# Designing a minibinder against a cupin protein

How can a small helical protein grip a surface that mixes greasy side chains, acidic groups and exposed loop backbone? Covering nonpolar atoms is generally favorable, but each polar group that gives up water needs a new partner. The target posing this problem is a mannose-6-phosphate isomerase-like protein of the cupin superfamily, from Actinomycetes.

Target sequence, possibly a single domain: MLTKITPAAEAASLDEYWSQRVLTAANGNLFKVAKGLGSTRWHAHDDQDETFLMLAGTLTVHLRDGSVELTPGDLLVIPRGVEHRPEAAGEARFLLVGPEVTSTEAGGKPA

Starting binder, 85 residues: QAESFEDFFENLEEYDEEQLERFMRFLIQRLEEAGEFTEEDFRWYSRFMMFLLRNGNRELAEEFQRQMSRIRRRLRERGLISDDV

All structures and binding effects here are a prediction model's presumably sensible estimates, and none is measured.

The binder meets the target through helix 3, helix 4 and its C-terminal tail. Each variant is made from the running best, initially the starting design, and compared with it.

## Variant 1: Arg72→Tyr, Asp83→Tyr

What do tyrosines do in helix 4 and the tail?

Prediction: Computed binding stays about level. Arg72 only grazes the target, whereas Tyr72 lies against target Thr104, Gly107 and Gly108. Tyr83 removes a negative charge near target Glu16 but trades Trp18 and Ser19 for Gly107, and binder Asp84 loses hydrogen bonds. Gains and losses may cancel, and neither mutation is kept.

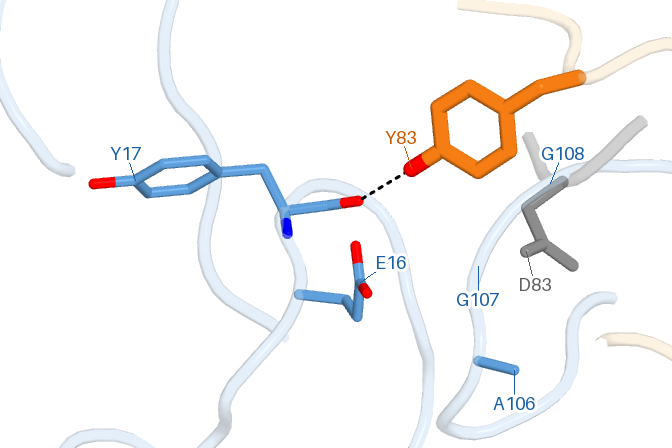
Asp83→Tyr, with the old binder laid onto the new pose, shows the old side chain in gray, the new in orange and target Glu16, Tyr17 and Gly107 in blue. Throughout, dashed lines are the polar contacts of just the one model drawn; the description keeps to bonds found in a majority of the models.

## Variant 2: Phe42→Arg, Arg72→Gln, Arg73→Lys

What happens when helix 3 gains an arginine and helix 4 gives up two?

Prediction: The variant is predicted to bind far more weakly and is dropped. Originally, Phe42 covers target Val101 through Ser103, and Arg73 forms a salt bridge with target Glu16. The variant cannot be placed reliably, so its contacts offer no explanation.

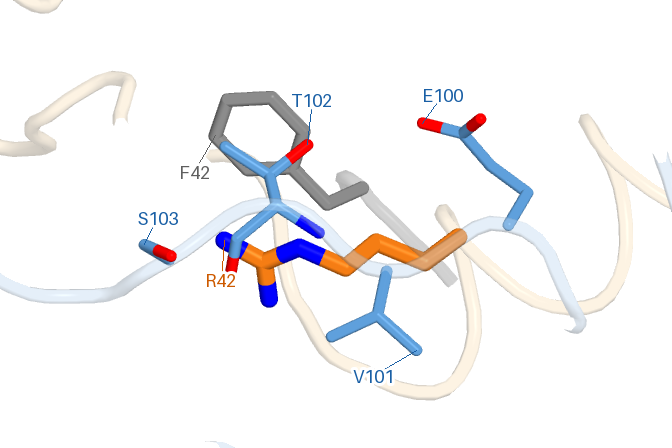
Phe42→Arg is shown with target Glu100 through Ser103.

## Variant 3: Gln65→Phe, Arg73→Phe, Asp83→Glu

How does an aromatic helix 4 fare alongside a longer acid in the tail?

Prediction: Computed binding falls sharply, and the starting design stays. Phenylalanine side chains can reproduce neither Gln65's hydrogen bond to the target Val22 backbone nor Arg73's salt bridge. Those losses are plausible causes, but the new arrangement is too uncertain to interpret.

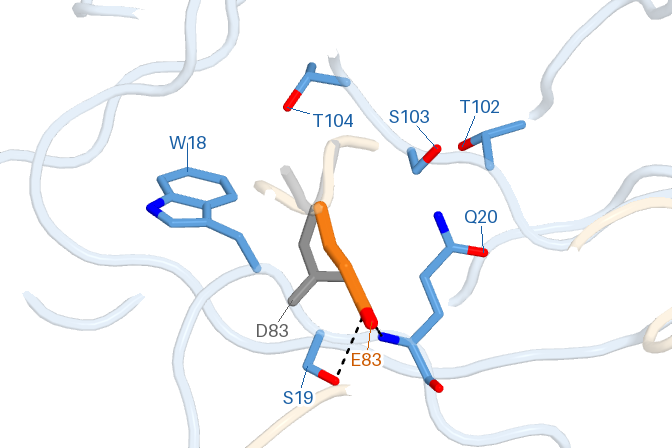
Asp83→Glu is shown with target Trp18, Ser19 and Gln20.

## Variant 4: Phe42→Tyr, Met49→Val, Met50→Val

What follows from putting a tyrosine and two valines on helix 3?

Prediction: The mutations are predicted to destabilize the complex and are discarded. The binder shifts, with Tyr42 meeting target Leu30 instead of the Val101 loop. Val49 still touches target Val22, but Val50 reaches only Ala25, where methionine spanned Gly28 through Leu30 and Pro99. Short, branched valines may fill this surface poorly and suit a helix less well.

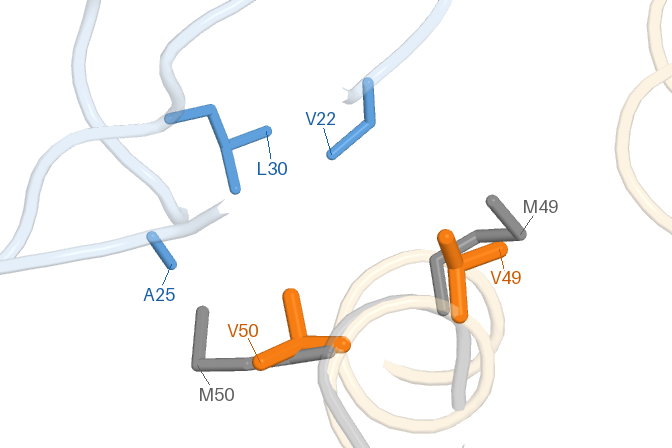
Met50→Val and Met49→Val appear with target Val22, Ala25 and Leu30, the old binder overlaid on the new pose.

## Variant 5: Phe42→Trp, Arg73→Lys, Ser82→Gly

Do a larger ring, a different cation and a more flexible tail matter?

Prediction: Computed binding is essentially unchanged, and the running best stands. Trp42 still covers target Val101 and Ser103, while Lys73 touches target Glu16 without the salt bridge. Gly82 loses serine's side-chain hydrogen bonds but keeps the backbone bonds to target Ser103 and Thr104, suggesting that the hydroxyl is dispensable.

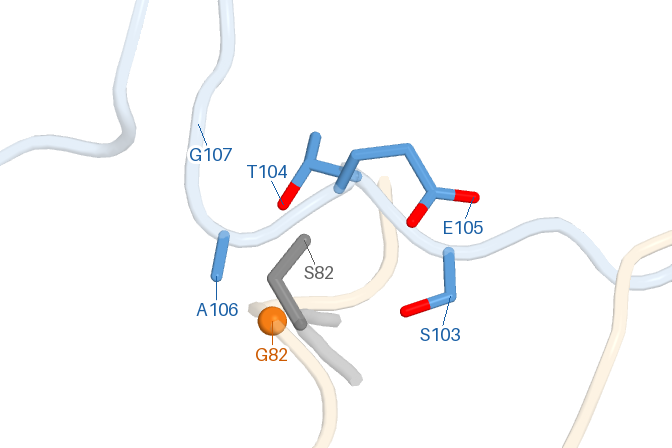
Ser82→Gly is shown with target Ser103 through Gly107.

## Variant 6: Phe42→Arg, Arg72→Lys, Asp83→Pro

How does arginine at 42 fare with lysine in helix 4 and proline in the tail?

Prediction: Computed binding goes down, so the variant is set aside. Arg42 adds salt bridges to target Asp47 and Glu100. However, Lys72 finds no lasting partner, Pro83 keeps target Trp18 but loses Ser19, and binder Asp84 loses bonds to target Gln20 and Thr102. These losses may outweigh the new charge pairs.

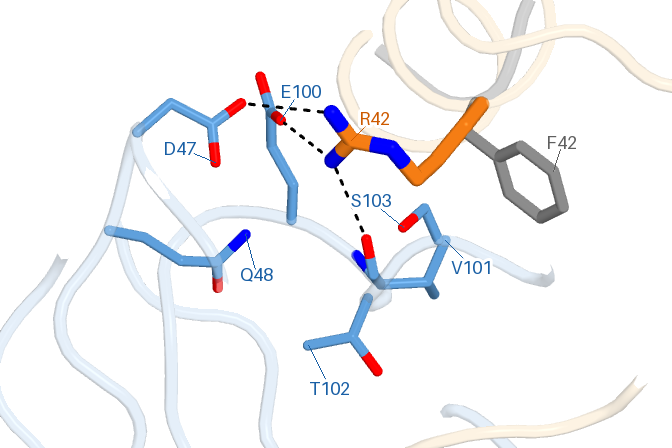
Phe42→Arg is shown with target Asp47, Glu100 and Val101.

## Variant 7: Met50→Arg, Ile81→Leu

What if a helix 3 methionine becomes charged while a tail residue changes its branching?

Prediction: This variant is predicted to bind more tightly and becomes the running best. Arg50 retains methionine's contact with target Gly28 and Leu30 and adds a hydrogen bond to the Pro99 backbone. Arginine plausibly suits the spot by combining a nonpolar stem with a polar tip. Binder residue 81 only brushes the target in either form, though its contribution cannot be separated.

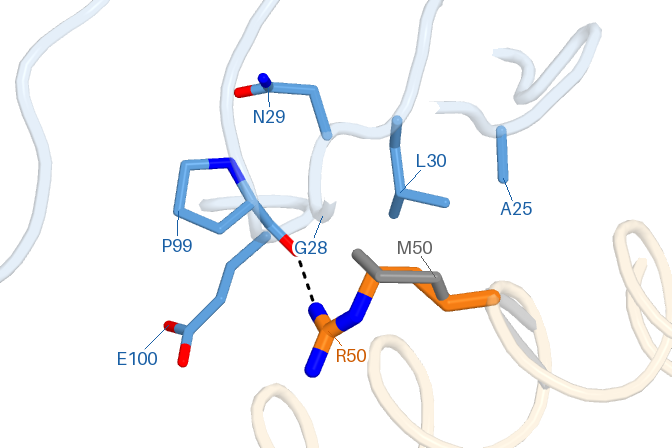
Met50→Arg is shown with target Gly28, Leu30 and Pro99.

## Variant 8: Arg50→Thr, Arg54→Trp, Ser82→Glu

What comes of removing two helix 3 arginines and adding an acid to the tail?

Prediction: Weaker binding is predicted, and nothing is carried forward. Thr50 loses the bond to target Pro99 and scarcely reaches Leu30, while Trp54 gives up contact with target Ala25. Glu82 gains a salt bridge to target Arg41, apparently too little compensation.

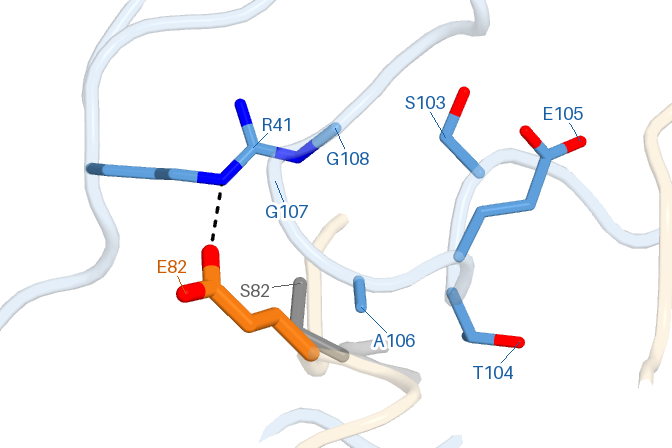
Ser82→Glu is shown with target Arg41, Thr104 and Glu105.

## Variant 9: Arg54→Glu, Ser82→His, Asp83→Asn

How does the complex respond to a charge reversal on helix 3 and a less acidic tail?

Prediction: Computed binding goes up, and all three mutations join the running best. Glu54 stays against target Ala25 and adds hydrogen bonds to the Asn27 and Gly28 backbone. His82 pairs its backbone with target Thr104. Asn83 bonds to the target Tyr17 backbone and removes the negative charge near Glu16. Relieved repulsion may help, but earlier variants lacking that charge bring no gain, so the new bonds probably matter too.

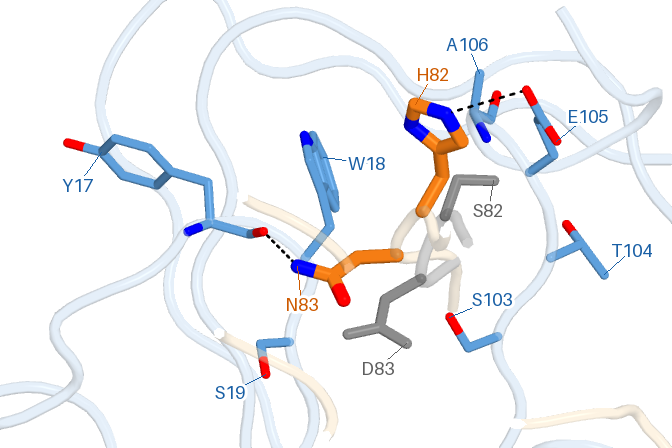
Ser82→His and Asp83→Asn appear with target Tyr17, Trp18, Ser19 and Thr104.

## Variant 10: Phe42→Arg, Asn55→Arg, Glu63→Asp

What does arginine at 42 do when its companion mutations lie off the interface?

Prediction: The set is predicted to stabilize the complex and is carried forward. Like phenylalanine, Arg42 rests on target Val101 and Thr102, but it also bridges to Asp47 and Glu100 and bonds to the Val101 backbone. Binder positions 55 and 63 have no persistent contact before or after.

Binder Arg72, which variants 2 and 6 replace, now bonds to target Thr102 and Ser103. Its presence may explain the different outcome, although the rest of the binder also differs.

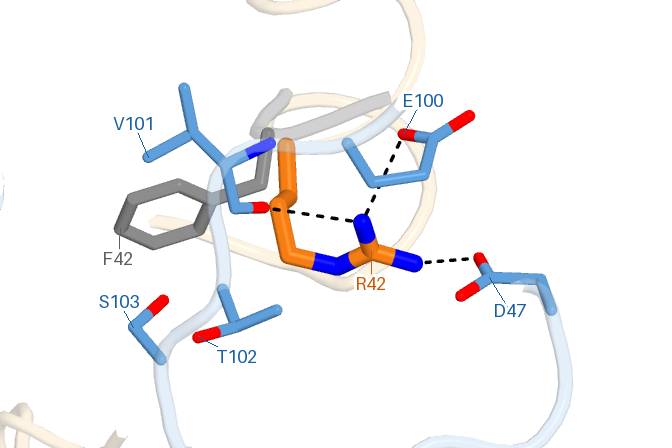
Phe42→Arg is shown with target Asp47 and Glu100 through Ser103.

## Variant 11: Tyr45→Asp, Asp84→Asn, Val85→Met

What is the effect of an acid on helix 3 and a less charged, bulkier tail tip?

Prediction: Computed binding drops steeply, leaving the running best in place. Asp45 loses tyrosine's contact with target Val101. Asn84 still touches target His43 but lacks aspartate's hydrogen bonds to Gln20 and Thr102 through Thr104. Met85 touches more of the target's pocket than valine does, yet its bulk may displace its neighbor. Extra contacts need not mean a better fit.

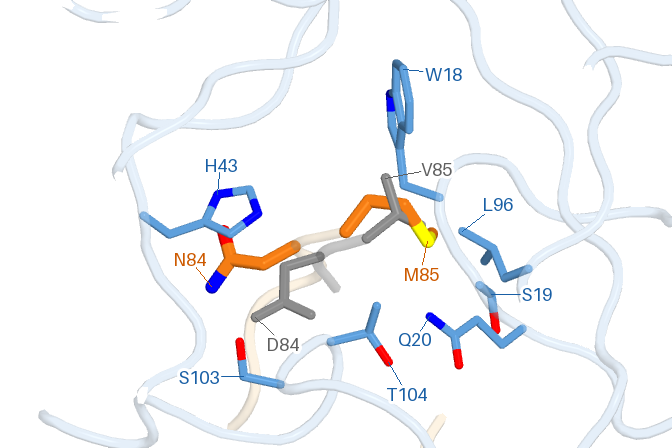
Val85→Met and Asp84→Asn appear with target Trp18, His43, Leu96 and Thr104.

## Variant 12: Arg42→Lys, Arg50→Phe, Arg58→Ala

How do an amine, a ring and a methyl group compare with three interface arginines?

Prediction: Much weaker binding is predicted, and the arginines stay. Lys42 touches target Val101 but forms neither salt bridge. Phe50 covers target Gly28 and Leu30 without arginine's polar links to Pro99 and Glu100. On helix 4, Ala58 loses hydrogen bonds to target Leu23 and Thr24. Arginine's reach and multiple donors probably matter, though no single position is isolated.

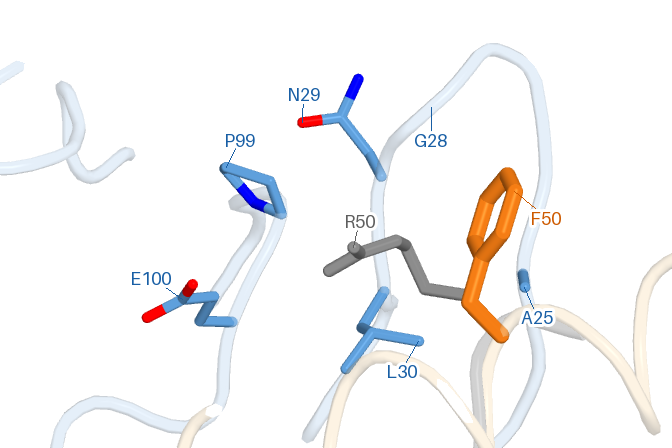
Arg50→Phe is shown with target Gly28, Leu30, Pro99 and Glu100.

## Variant 13: Arg72→Gln, His82→Pro

What do a neutral amide in helix 4 and a rigid tail residue bring?

Prediction: The pair is predicted to destabilize the complex greatly and is rejected. Gln72 loses the bonds to target Thr102 and Ser103. Pro82 still touches target Arg41, but the backbone bond to Thr104 disappears, possibly because proline lacks an amide hydrogen and restricts the chain. Both mutations thus remove bonds to the same target loop.

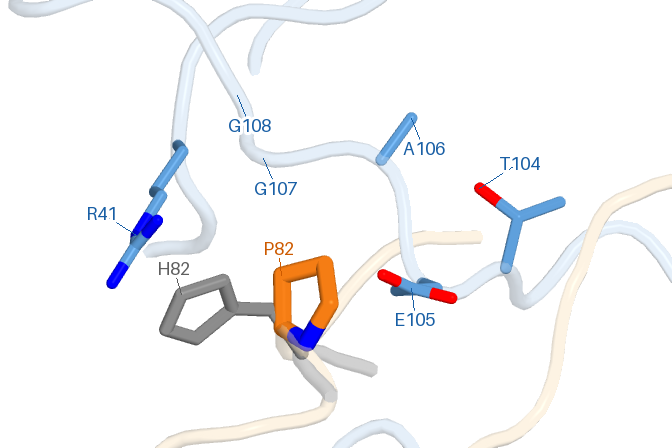
His82→Pro is shown with target Arg41, Thr104 and Glu105.

## Variant 14: Arg43→Tyr, Leu53→His

How do two polar rings on helix 3 affect the complex?

Prediction: Computed binding decreases, and neither is kept. Local contacts explain little: binder residue 43 remains marginal, and His53 meets target Thr24 and Ala25 as leucine does. The cost may be indirect, since binder Ser46 and Arg50 lose their polar links to target Glu100.

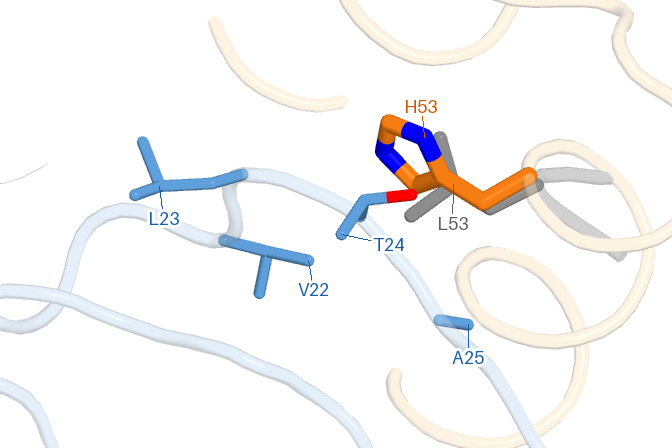
Leu53→His is shown with target Val22 through Ala25.

## Variant 15: Glu54→Lys, Gln65→Asn, Asp84→Ser

What results from reversing one charge and shortening two polar side chains?

Prediction: The variant is predicted to bind much more weakly and is discarded. Lys54 loses the bond to the target Gly28 backbone. Asn65 keeps its hydrogen bond to target Val22 but no longer nestles against Arg21 and Val22. Ser84 retains bonds to target Gln20 and Ser103 while losing Thr102 and Thr104. Together with variant 11, this suggests that Asp84 is hard to replace.

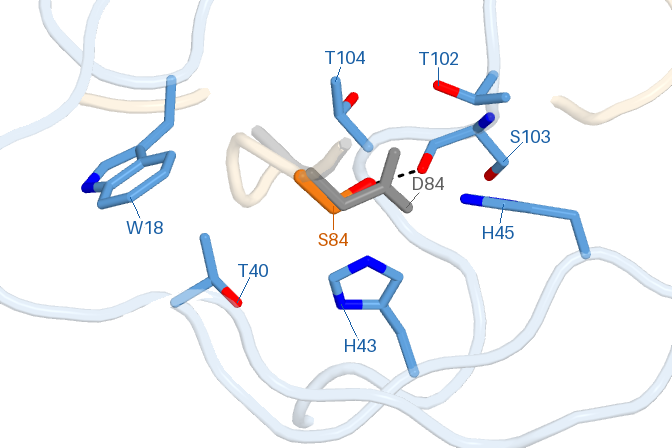
Asp84→Ser is shown with target His43 and Thr102 through Thr104.

## Variant 16: Arg42→Ala, His82→Gln, Val85→Ile

What happens with alanine on helix 3, glutamine in the tail and a slightly larger terminal residue?

Prediction: Computed binding goes down, and the running best is retained. Ala42 loses the salt bridges to target Asp47 and Glu100. Gln82 keeps the backbone bond to target Thr104 but leaves Arg41. Ile85 stays in the pocket but loses contact with target Pro86 and the bond to His45. Any of these could contribute.

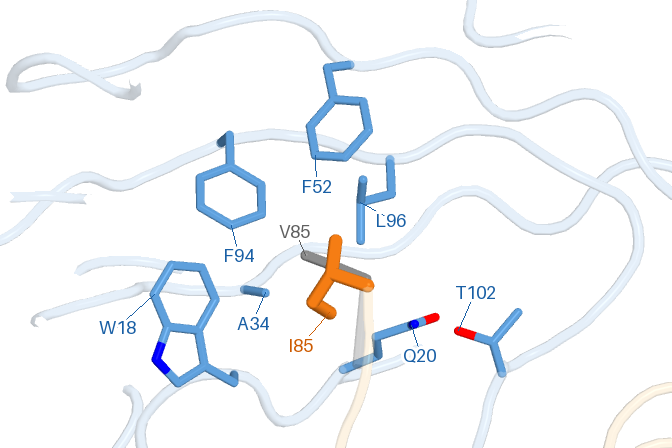
Val85→Ile is shown with target Trp18, Phe52, Phe94 and Leu96.

## The overall best design

Variant 10 is the overall best and is predicted to bind far more tightly than the start. It carries Phe42→Arg, Met50→Arg, Arg54→Glu, Asn55→Arg, Glu63→Asp, Ile81→Leu, Ser82→His and Asp83→Asn.

Final sequence: QAESFEDFFENLEEYDEEQLERFMRFLIQRLEEAGEFTEEDRRWYSRFMRFLLERGNRELAEDFQRQMSRIRRRLRERGLLHNDV

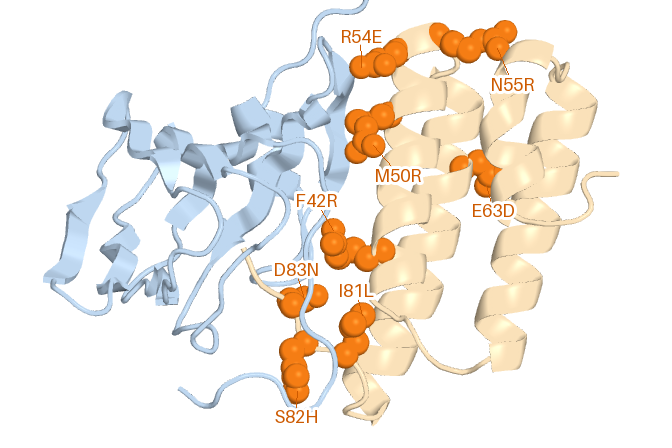
The final complex shows the target in pale blue and the binder in pale orange, with side chains that differ from the start as orange spheres.

## What this target wants from a binder

Because every variant combines mutations, preferences at single positions are inferences. In the tail, the predictions favor a compact hydrophobic Val85 in the pocket of target Trp18, Phe52, Pro86, Phe94 and Leu96. Next to it, they favor Asp84 bonding to the target's Thr102 through Thr104, a neutral hydrogen-bonding residue at 83, and a backbone at 82 free to pair with target Thr104.

On the helices, the predictions favor arginines at 42 and 50 facing the acidic patch of target Asp47 and Glu100, with Arg72 holding the adjoining loop. Binder Tyr45, Met49 and Leu53 cover nonpolar surface, while Glu54, Arg58 and Gln65 bond to target backbone. Binder Arg73 and Arg76 pair with target Glu16.

The predictions disfavor combinations that shorten these contact residues, replace Asp84, enlarge Val85, put proline in the tail, or swap hydrogen-bonding side chains for phenylalanine.